# Shaping a minibinder against a Nematocida acetyltransferase

The surface this binder covers is built around a helix rich in leucine, methionine and aromatic side chains, with strands and loops beside it that offer charged groups and backbone atoms. It belongs to the target, a peptide alpha-N-acetyltransferase from Nematocida, and the sequence used here may be a single domain of that protein.

Target sequence: MTVKDVYYVKECNRRNLPENYHILFLLYMLVMYTDSCFVAENKKGEIIGYSIGKLKDSLEKDETTKTEDISGYILSLAVDKSYRGVGLGKILFSLSLYSLINRLKKQTSVFKVYLNVRETNTAAISMYERVFQFSKESEEKNYYADGESSFLMSRVFNINESE

Starting minibinder, 92 residues: SAQLRRSLAELFDAVGVTADPSSAAEAVRILRRKNLSPEEKQRFKEAFERIMRRMLGPDFDVKGLSIHLDADGATVVDINGRRRFIPEDPNQ

Here is the predicted structure of the unmutated complex.
Amino acid sequence: MTVKDVYYVKECNRRNLPENYHILFLLYMLVMYTDSCFVAENKKGEIIGYSIGKLKDSLEKDETTKTEDISGYILSLAVDKSYRGVGLGKILFSLSLYSLINRLKKQTSVFKVYLNVRETNTAAISMYERVFQFSKESEEKNYYADGESSFLMSRVFNINESE
Amino acid sequence: SAQLRRSLAELFDAVGVTADPSSAAEAVRILRRKNLSPEEKQRFKEAFERIMRRMLGPDFDVKGLSIHLDADGATVVDINGRRRFIPEDPNQ
């Protein structure tokens, strides 16, 4: 754990969430979805970044997810501030994205991957659009607790049109 | 914290791992290397739900839970369809 991760959890606990809630939830995701979640560590073994991807049916009602609406989500991408600007976010995003693609292509030849991003996070939006060819699909008002809206971004993949 | 350590011990016990990790990061490394079987994942999920119901109340359901983060490391936790404010790093 980095100082940044500990700070977020302590701040959230101050706002009526129990101590350790966010640490335990992050641990749950990283353990339960090992195929599409990745962790970056420095030489000291400290976590300096992570990405969390999931298939639509992995966290939803799995008994009812037999439909043709096959998709994936990138739920989280985090890079410690001291390690930003050197491409680590791109690497982590790529790892989760391609893991999702590899799993989704076993089910269908055309599918979507989604993510949400703060409208003010212009650097992340630029990366998703310019590097990974995601597009803004819609705006979700008051998506974040502080009232900020989210862009829902997505990309359609067609494994029959390789480049 | 003693609460975190007890929660980690409960999770480890659920999947038959005999370790006493000193941090959440160590716990993550151990559990990911274990590469839990489907049966072990089910027991892990059940233990996690018990822990969360003690912390958040009996209505907690992991099926209704989602996390939304952006590239800045901010966390949005949507517990049972609710959104939570997660402050960004205060140093920037």

Every structure and outcome below comes from computation, with no affinity ever measured. Each design makes one replacement in the binder and is compared with the best design so far.

## 1. Pro87Tyr

Pro87Tyr, in the binder's third strand, is predicted to be neutral. The proline only grazes target Tyr8 and Cys12, and after the binder shifts, the larger tyrosine finds no lasting partner. The starting design stays in place.

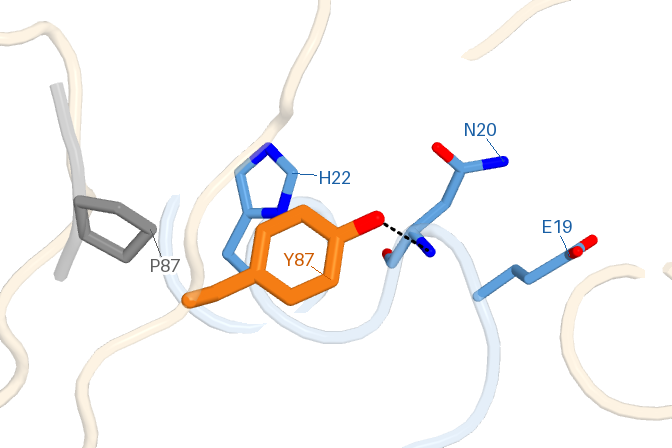
Pro87Tyr near target Glu19, Asn20 and His22, with the old binder overlaid on the new pose, the old side chain gray, the new one orange and target residues blue. Here and below, any dashes link polar atoms that lie close in one sampled model; a bond that most other predictions lack is treated as absent in the text.

## 2. Pro87Val

Pro87Val leaves the modelled interaction about as strong as before and is not kept. Unlike proline, valine rests against target His22. Binder Ala24 also meets target Ile23, and the backbone of binder Ala71 hydrogen-bonds to target Arg84, but binder Leu69 loses its backbone hydrogen bond with target Leu75. These changes may offset each other.

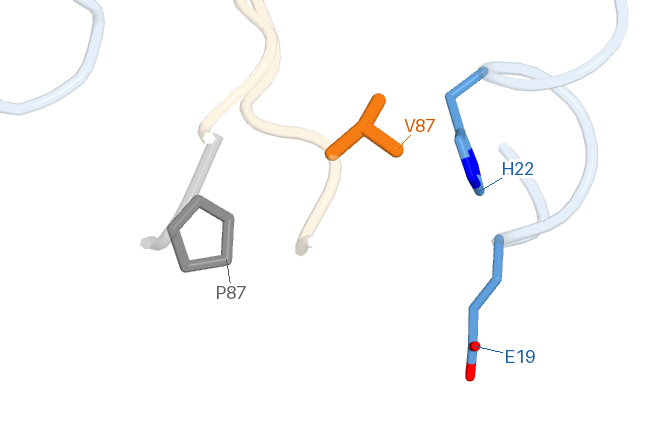
Pro87Val beside target Glu19 and His22, with the old binder overlaid on the new pose.

## 3. Arg84Leu

Arg84Leu, also in the binder's third strand, is predicted to be harmless. Arginine brushes target Ala145, while leucine, in a shifted pose, brushes target Tyr7. Neither seems engaged enough for its chemistry to matter, and arginine stays.

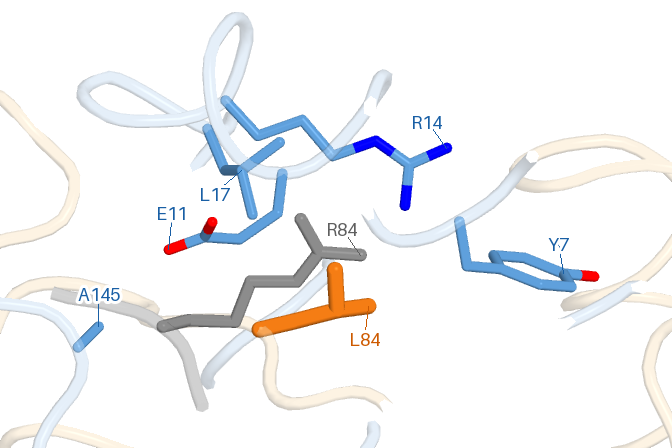
Arg84Leu with target Tyr7, Glu11, Arg14, Leu17 and Ala145.

## 4. Leu4Val

Leu4Val, in the binder's first helix, is expected to reduce affinity. Leucine lies against target Asn20 and Leu24, whereas valine reaches only Asn20, and the binder adopts a different pose. The shorter side chain probably cannot span the gap to the hydrophobic target helix, so the replacement is dropped.

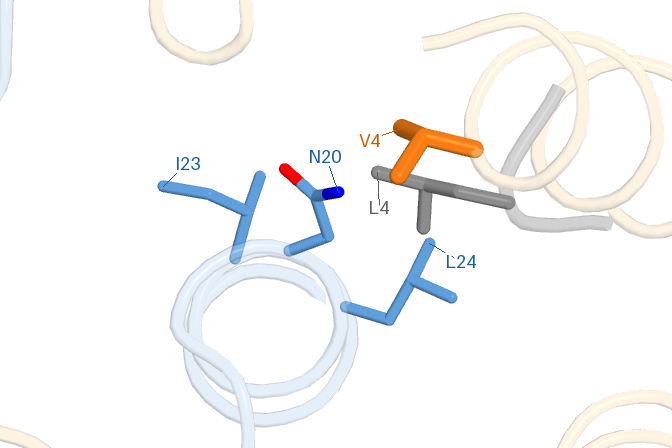
Leu4Val with target Asn20, Ile23 and Leu24.

## 5. Arg32Val

With Arg32Val in the second helix, the modelled interaction gets weaker. Arginine lies along target Leu30 and Thr34 and hydrogen-bonds to the backbone of target Leu30 and Cys37. Valine still touches Leu30, but its side chain has no hydrogen-bond donor, a likely reason for the decline. Binder Phe44 and Leu69 also lose contacts as the pose moves. Arginine is retained.

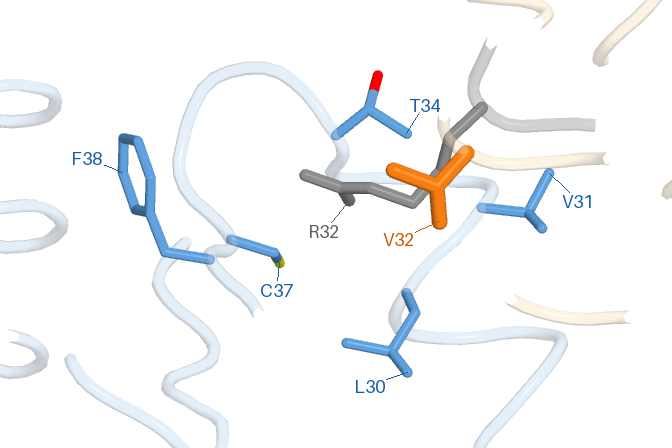
Arg32Val with target Leu30, Val31, Thr34, Cys37 and Phe38.

## 6. Leu69Ala

Leu69Ala, in the first strand, makes little difference to predicted affinity. Leucine contacts target Tyr50 and Ser76 and pairs its backbone with target Leu75. Alanine, in a shifted pose, merely skims target Asn116 and Tyr143. The contacts do not explain why this loss is tolerated, and the replacement is not adopted.

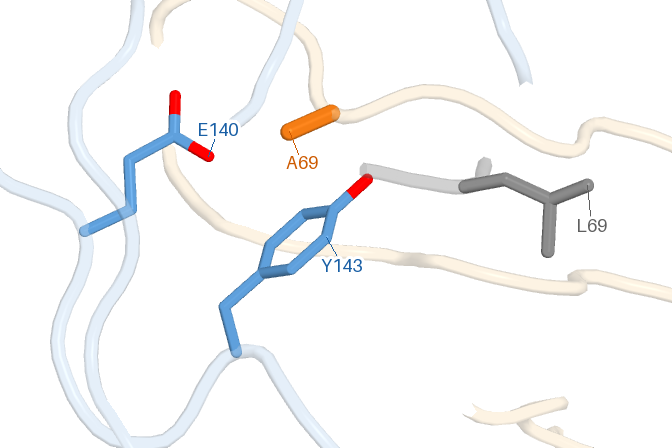
Leu69Ala near target Glu140 and Tyr143, with the old binder overlaid on the new pose.

## 7. Asp20Ser

The loop replacement Asp20Ser is predicted to be neutral. Neither side chain holds a contact with the target. Elsewhere, binder Leu69 reaches target Leu26, while binder Arg29 and His68 give up some interactions. The starting sequence remains the best design so far.

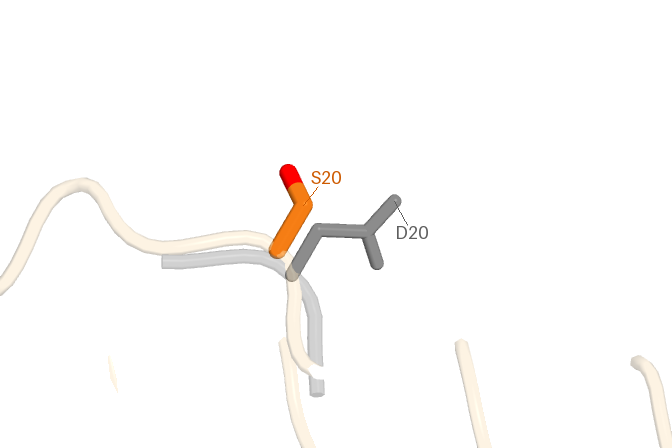
Asp20Ser, with the old binder overlaid on the new pose and no target residue close enough to draw.

## 8. Ala71Gly

Ala71Gly leaves the design about as likely to bind, by the model. This loop alanine makes only glancing contacts, including with target Leu77, Val79 and Tyr128, and glycine keeps none of them. Binder His68 also stops leaning on target Tyr143. The methyl group appears to contribute little, and the replacement is set aside.

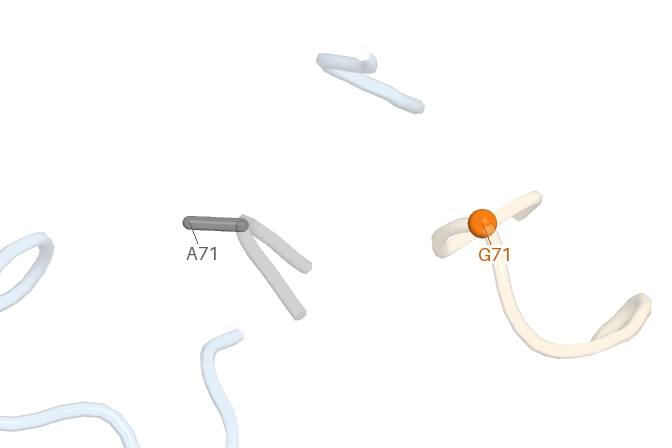
Ala71Gly, with the old binder overlaid on the new pose and no target residue within drawing range.

## 9. Lys41Glu

Lys41Glu, in the third helix, is predicted to be strongly deleterious. Lysine rests on target Met32 and hydrogen-bonds to its backbone. With glutamate, the binder can no longer be placed reliably. A plausible cause is that a shorter, negative side chain cannot donate that bond and may repel the backbone oxygen. Lysine stays.

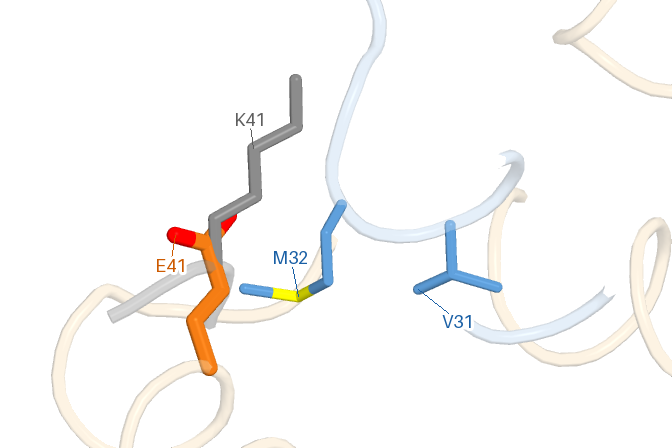
Lys41Glu with target Val31 and Met32.

## 10. Phe48Arg

Phe48Arg makes the design far less likely to bind, by the model. From the third helix, phenylalanine nestles among target Leu24, Phe25 and Tyr28. The arginine version has no dependable pose and is discarded. Burying a charge in this nonpolar patch would probably be costly, because arginine must shed water without gaining an acidic partner.

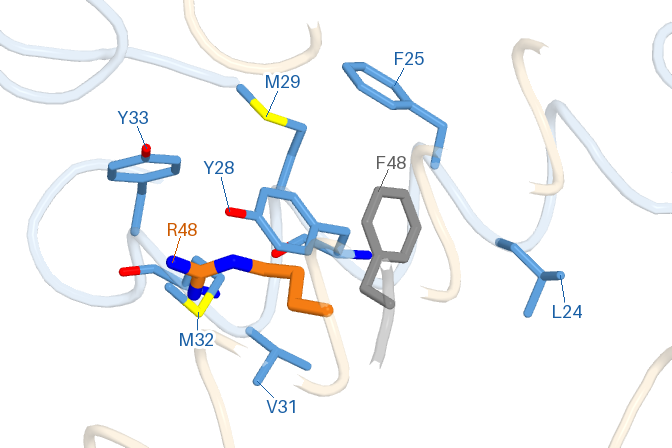
Phe48Arg overlaid on the earlier design's pose, with target residues including Leu24, Phe25 and Tyr28.

## 11. Ser7Lys

Ser7Lys, in the first helix, is expected to enhance affinity. Serine sits against target Leu24, whereas lysine only grazes it, and the shift in pose takes binder Leu36 off target Val31. These contacts do not account for the improvement. Lys7 is carried forward in what is now the best design so far.

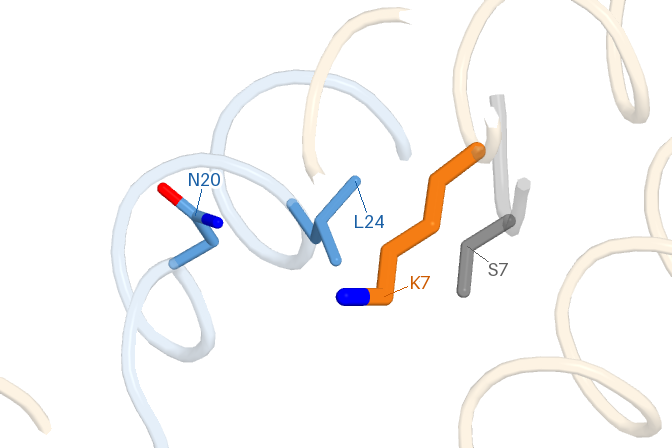
Ser7Lys with target Asn20 and Leu24.

## 12. Ala25Trp

The modelled interaction gets stronger with Ala25Trp, in the second helix. Alanine contacts only target Ile47, while tryptophan also spreads across target Ile23, Leu26, Leu30 and Tyr50. Its broad ring system likely fills hydrophobic space between the target's helix and neighbouring strand that a methyl group leaves open. Trp25 joins Lys7 in the best design so far.

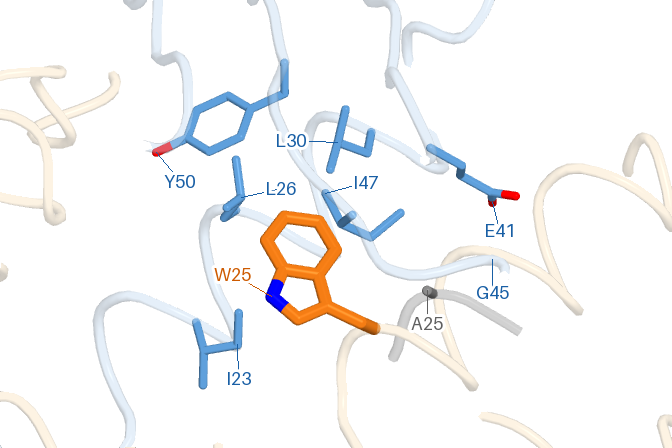
Ala25Trp with target residues including Ile23, Leu26, Leu30, Ile47 and Tyr50.

## 13. Phe44Ile

Phe44Ile, in the third helix, is expected to reduce affinity sharply. Phenylalanine fits among target Leu27, Tyr28, Val31 and Met32, and with isoleucine the binder's placement becomes uncertain. Both side chains are hydrophobic, which suggests that this site depends on the ring's reach and flat shape. Phenylalanine is retained.

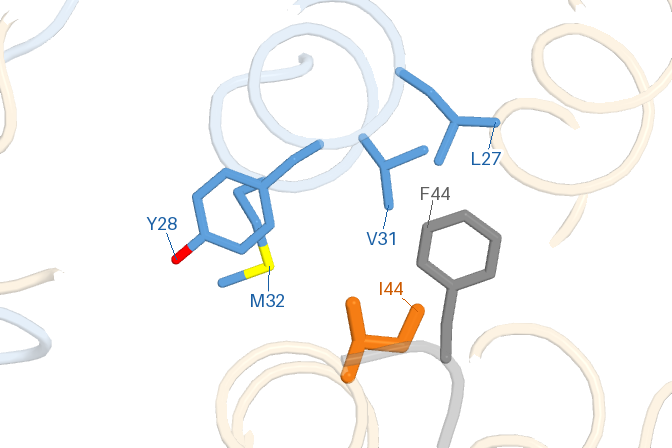
Phe44Ile with target Leu27, Tyr28, Val31 and Met32.

## 14. Ala74Val

Ala74Val, in the second strand, is predicted to be beneficial. Alanine has no stable partner, but valine meets the rings of target His22 and Phe25. As the pose adjusts, binder Lys7 settles on target Leu24 and binder Leu69 on target Met29, while binder Leu56, Val62 and Leu65 lose contacts with the same helix. The new nonpolar packing may outweigh those losses. Val74 is kept alongside Lys7 and Trp25.

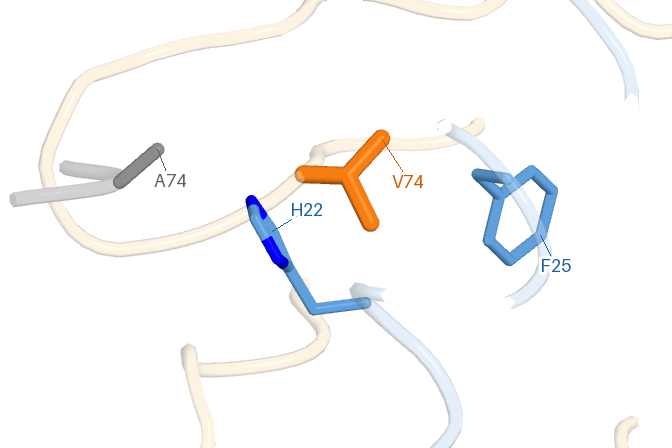
Ala74Val beside target His22 and Phe25, with the old binder overlaid on the new pose.

## 15. Leu69Ser

Leu69Ser is predicted to be harmful. By now, this first-strand leucine lies against target Leu26, Met29 and Ser76, and serine trades that packing for a hydrogen bond to Ser76. The binder's third helix gains contacts at target Pro18 and Tyr21, but binder Lys7, Phe44 and Val74 lose some of theirs.

Since alanine is tolerated here in design 6, smaller size alone is a poor explanation. Serine's polarity may suit the patch badly, or leucine may matter more in its current surroundings. Leucine stays.

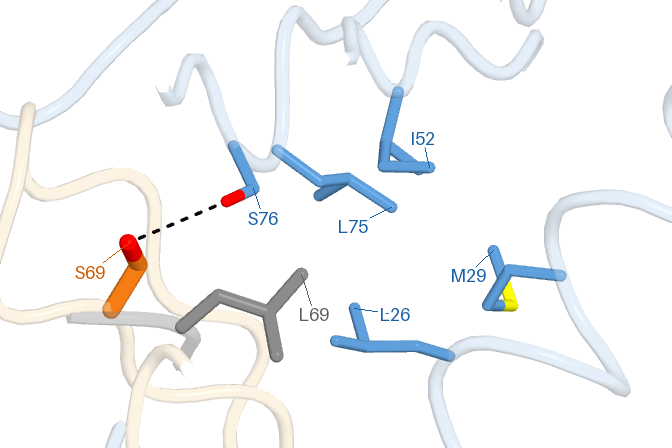
Leu69Ser with target Leu26, Met29, Ile52, Leu75 and Ser76.

## 16. Asp13Ala

Asp13Ala, in the first helix, is expected to leave affinity essentially unchanged. Neither residue engages the target consistently, which probably explains why removing the charge matters little. Target Leu26 contacts binder Trp25 in place of Leu69, and binder Arg83 loses its hydrogen bond to the backbone of target Tyr143. The replacement is not kept.

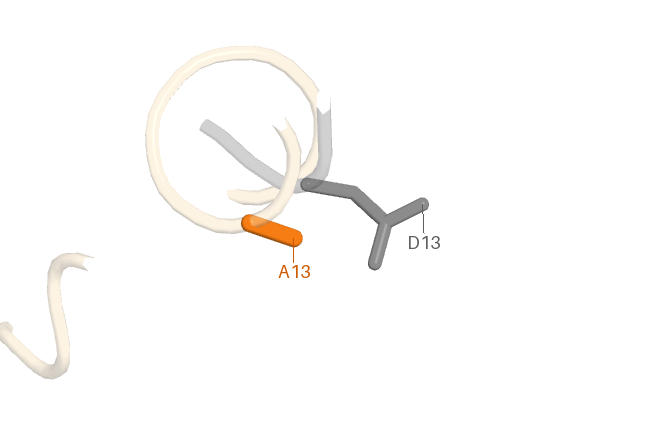
Asp13Ala, with no target residue near enough to draw.

## What this target wants from a binder

The best design overall is design 14, which combines Ser7Lys, Ala25Trp and Ala74Val. By the model, it is far more likely to bind than the starting design, and its interface is predicted with confidence.

Final sequence: SAQLRRKLAELFDAVGVTADPSSAWEAVRILRRKNLSPEEKQRFKEAFERIMRRMLGPDFDVKGLSIHLDADGVTVVDINGRRRFIPEDPNQ

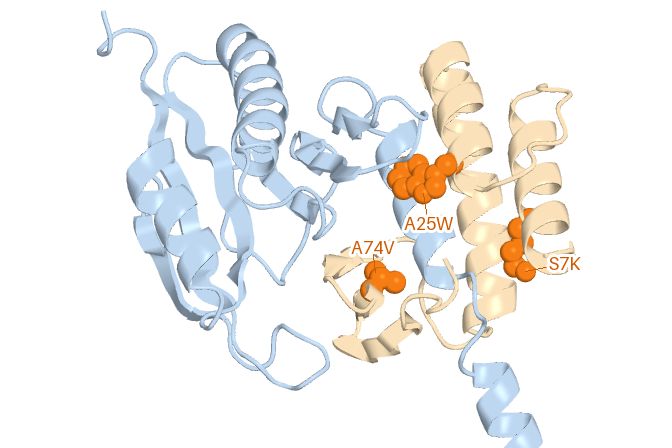
The final complex, with the target pale blue, the binder pale orange and the side chains from Ser7Lys, Ala25Trp and Ala74Val as orange spheres.

The predictions favor close hydrophobic coverage of the target helix from Tyr21 to Met32. Binder Phe44 and Phe48 supply aromatic rings at its centre, a large ring at position 25 extends the packing toward target Ile47 and Tyr50, and a small branched side chain at 74 meets target His22 and Phe25. Leucine is preferred to valine at binder position 4 and, in the improved design, to serine at 69. Lysine is favored over serine at 7, for reasons that remain unclear.

Around that core, the predictions favor long, positive side chains at binder positions 32 and 41, which can both lie against the target and donate hydrogen bonds to its backbone. The final model also has salt bridges from binder Arg29 to target Glu41 and from binder Asp70 to target Arg118, though no replacement tests them directly.

The changes to avoid, by these predictions, are a charge at binder position 48, loss of the ring at 44, shortening at 4, a small polar residue at 69, and removal of the donors at 32 and 41. The replacements tried at positions 13, 20, 71, 84 and 87, which start with little or no target contact, bring no predicted gain.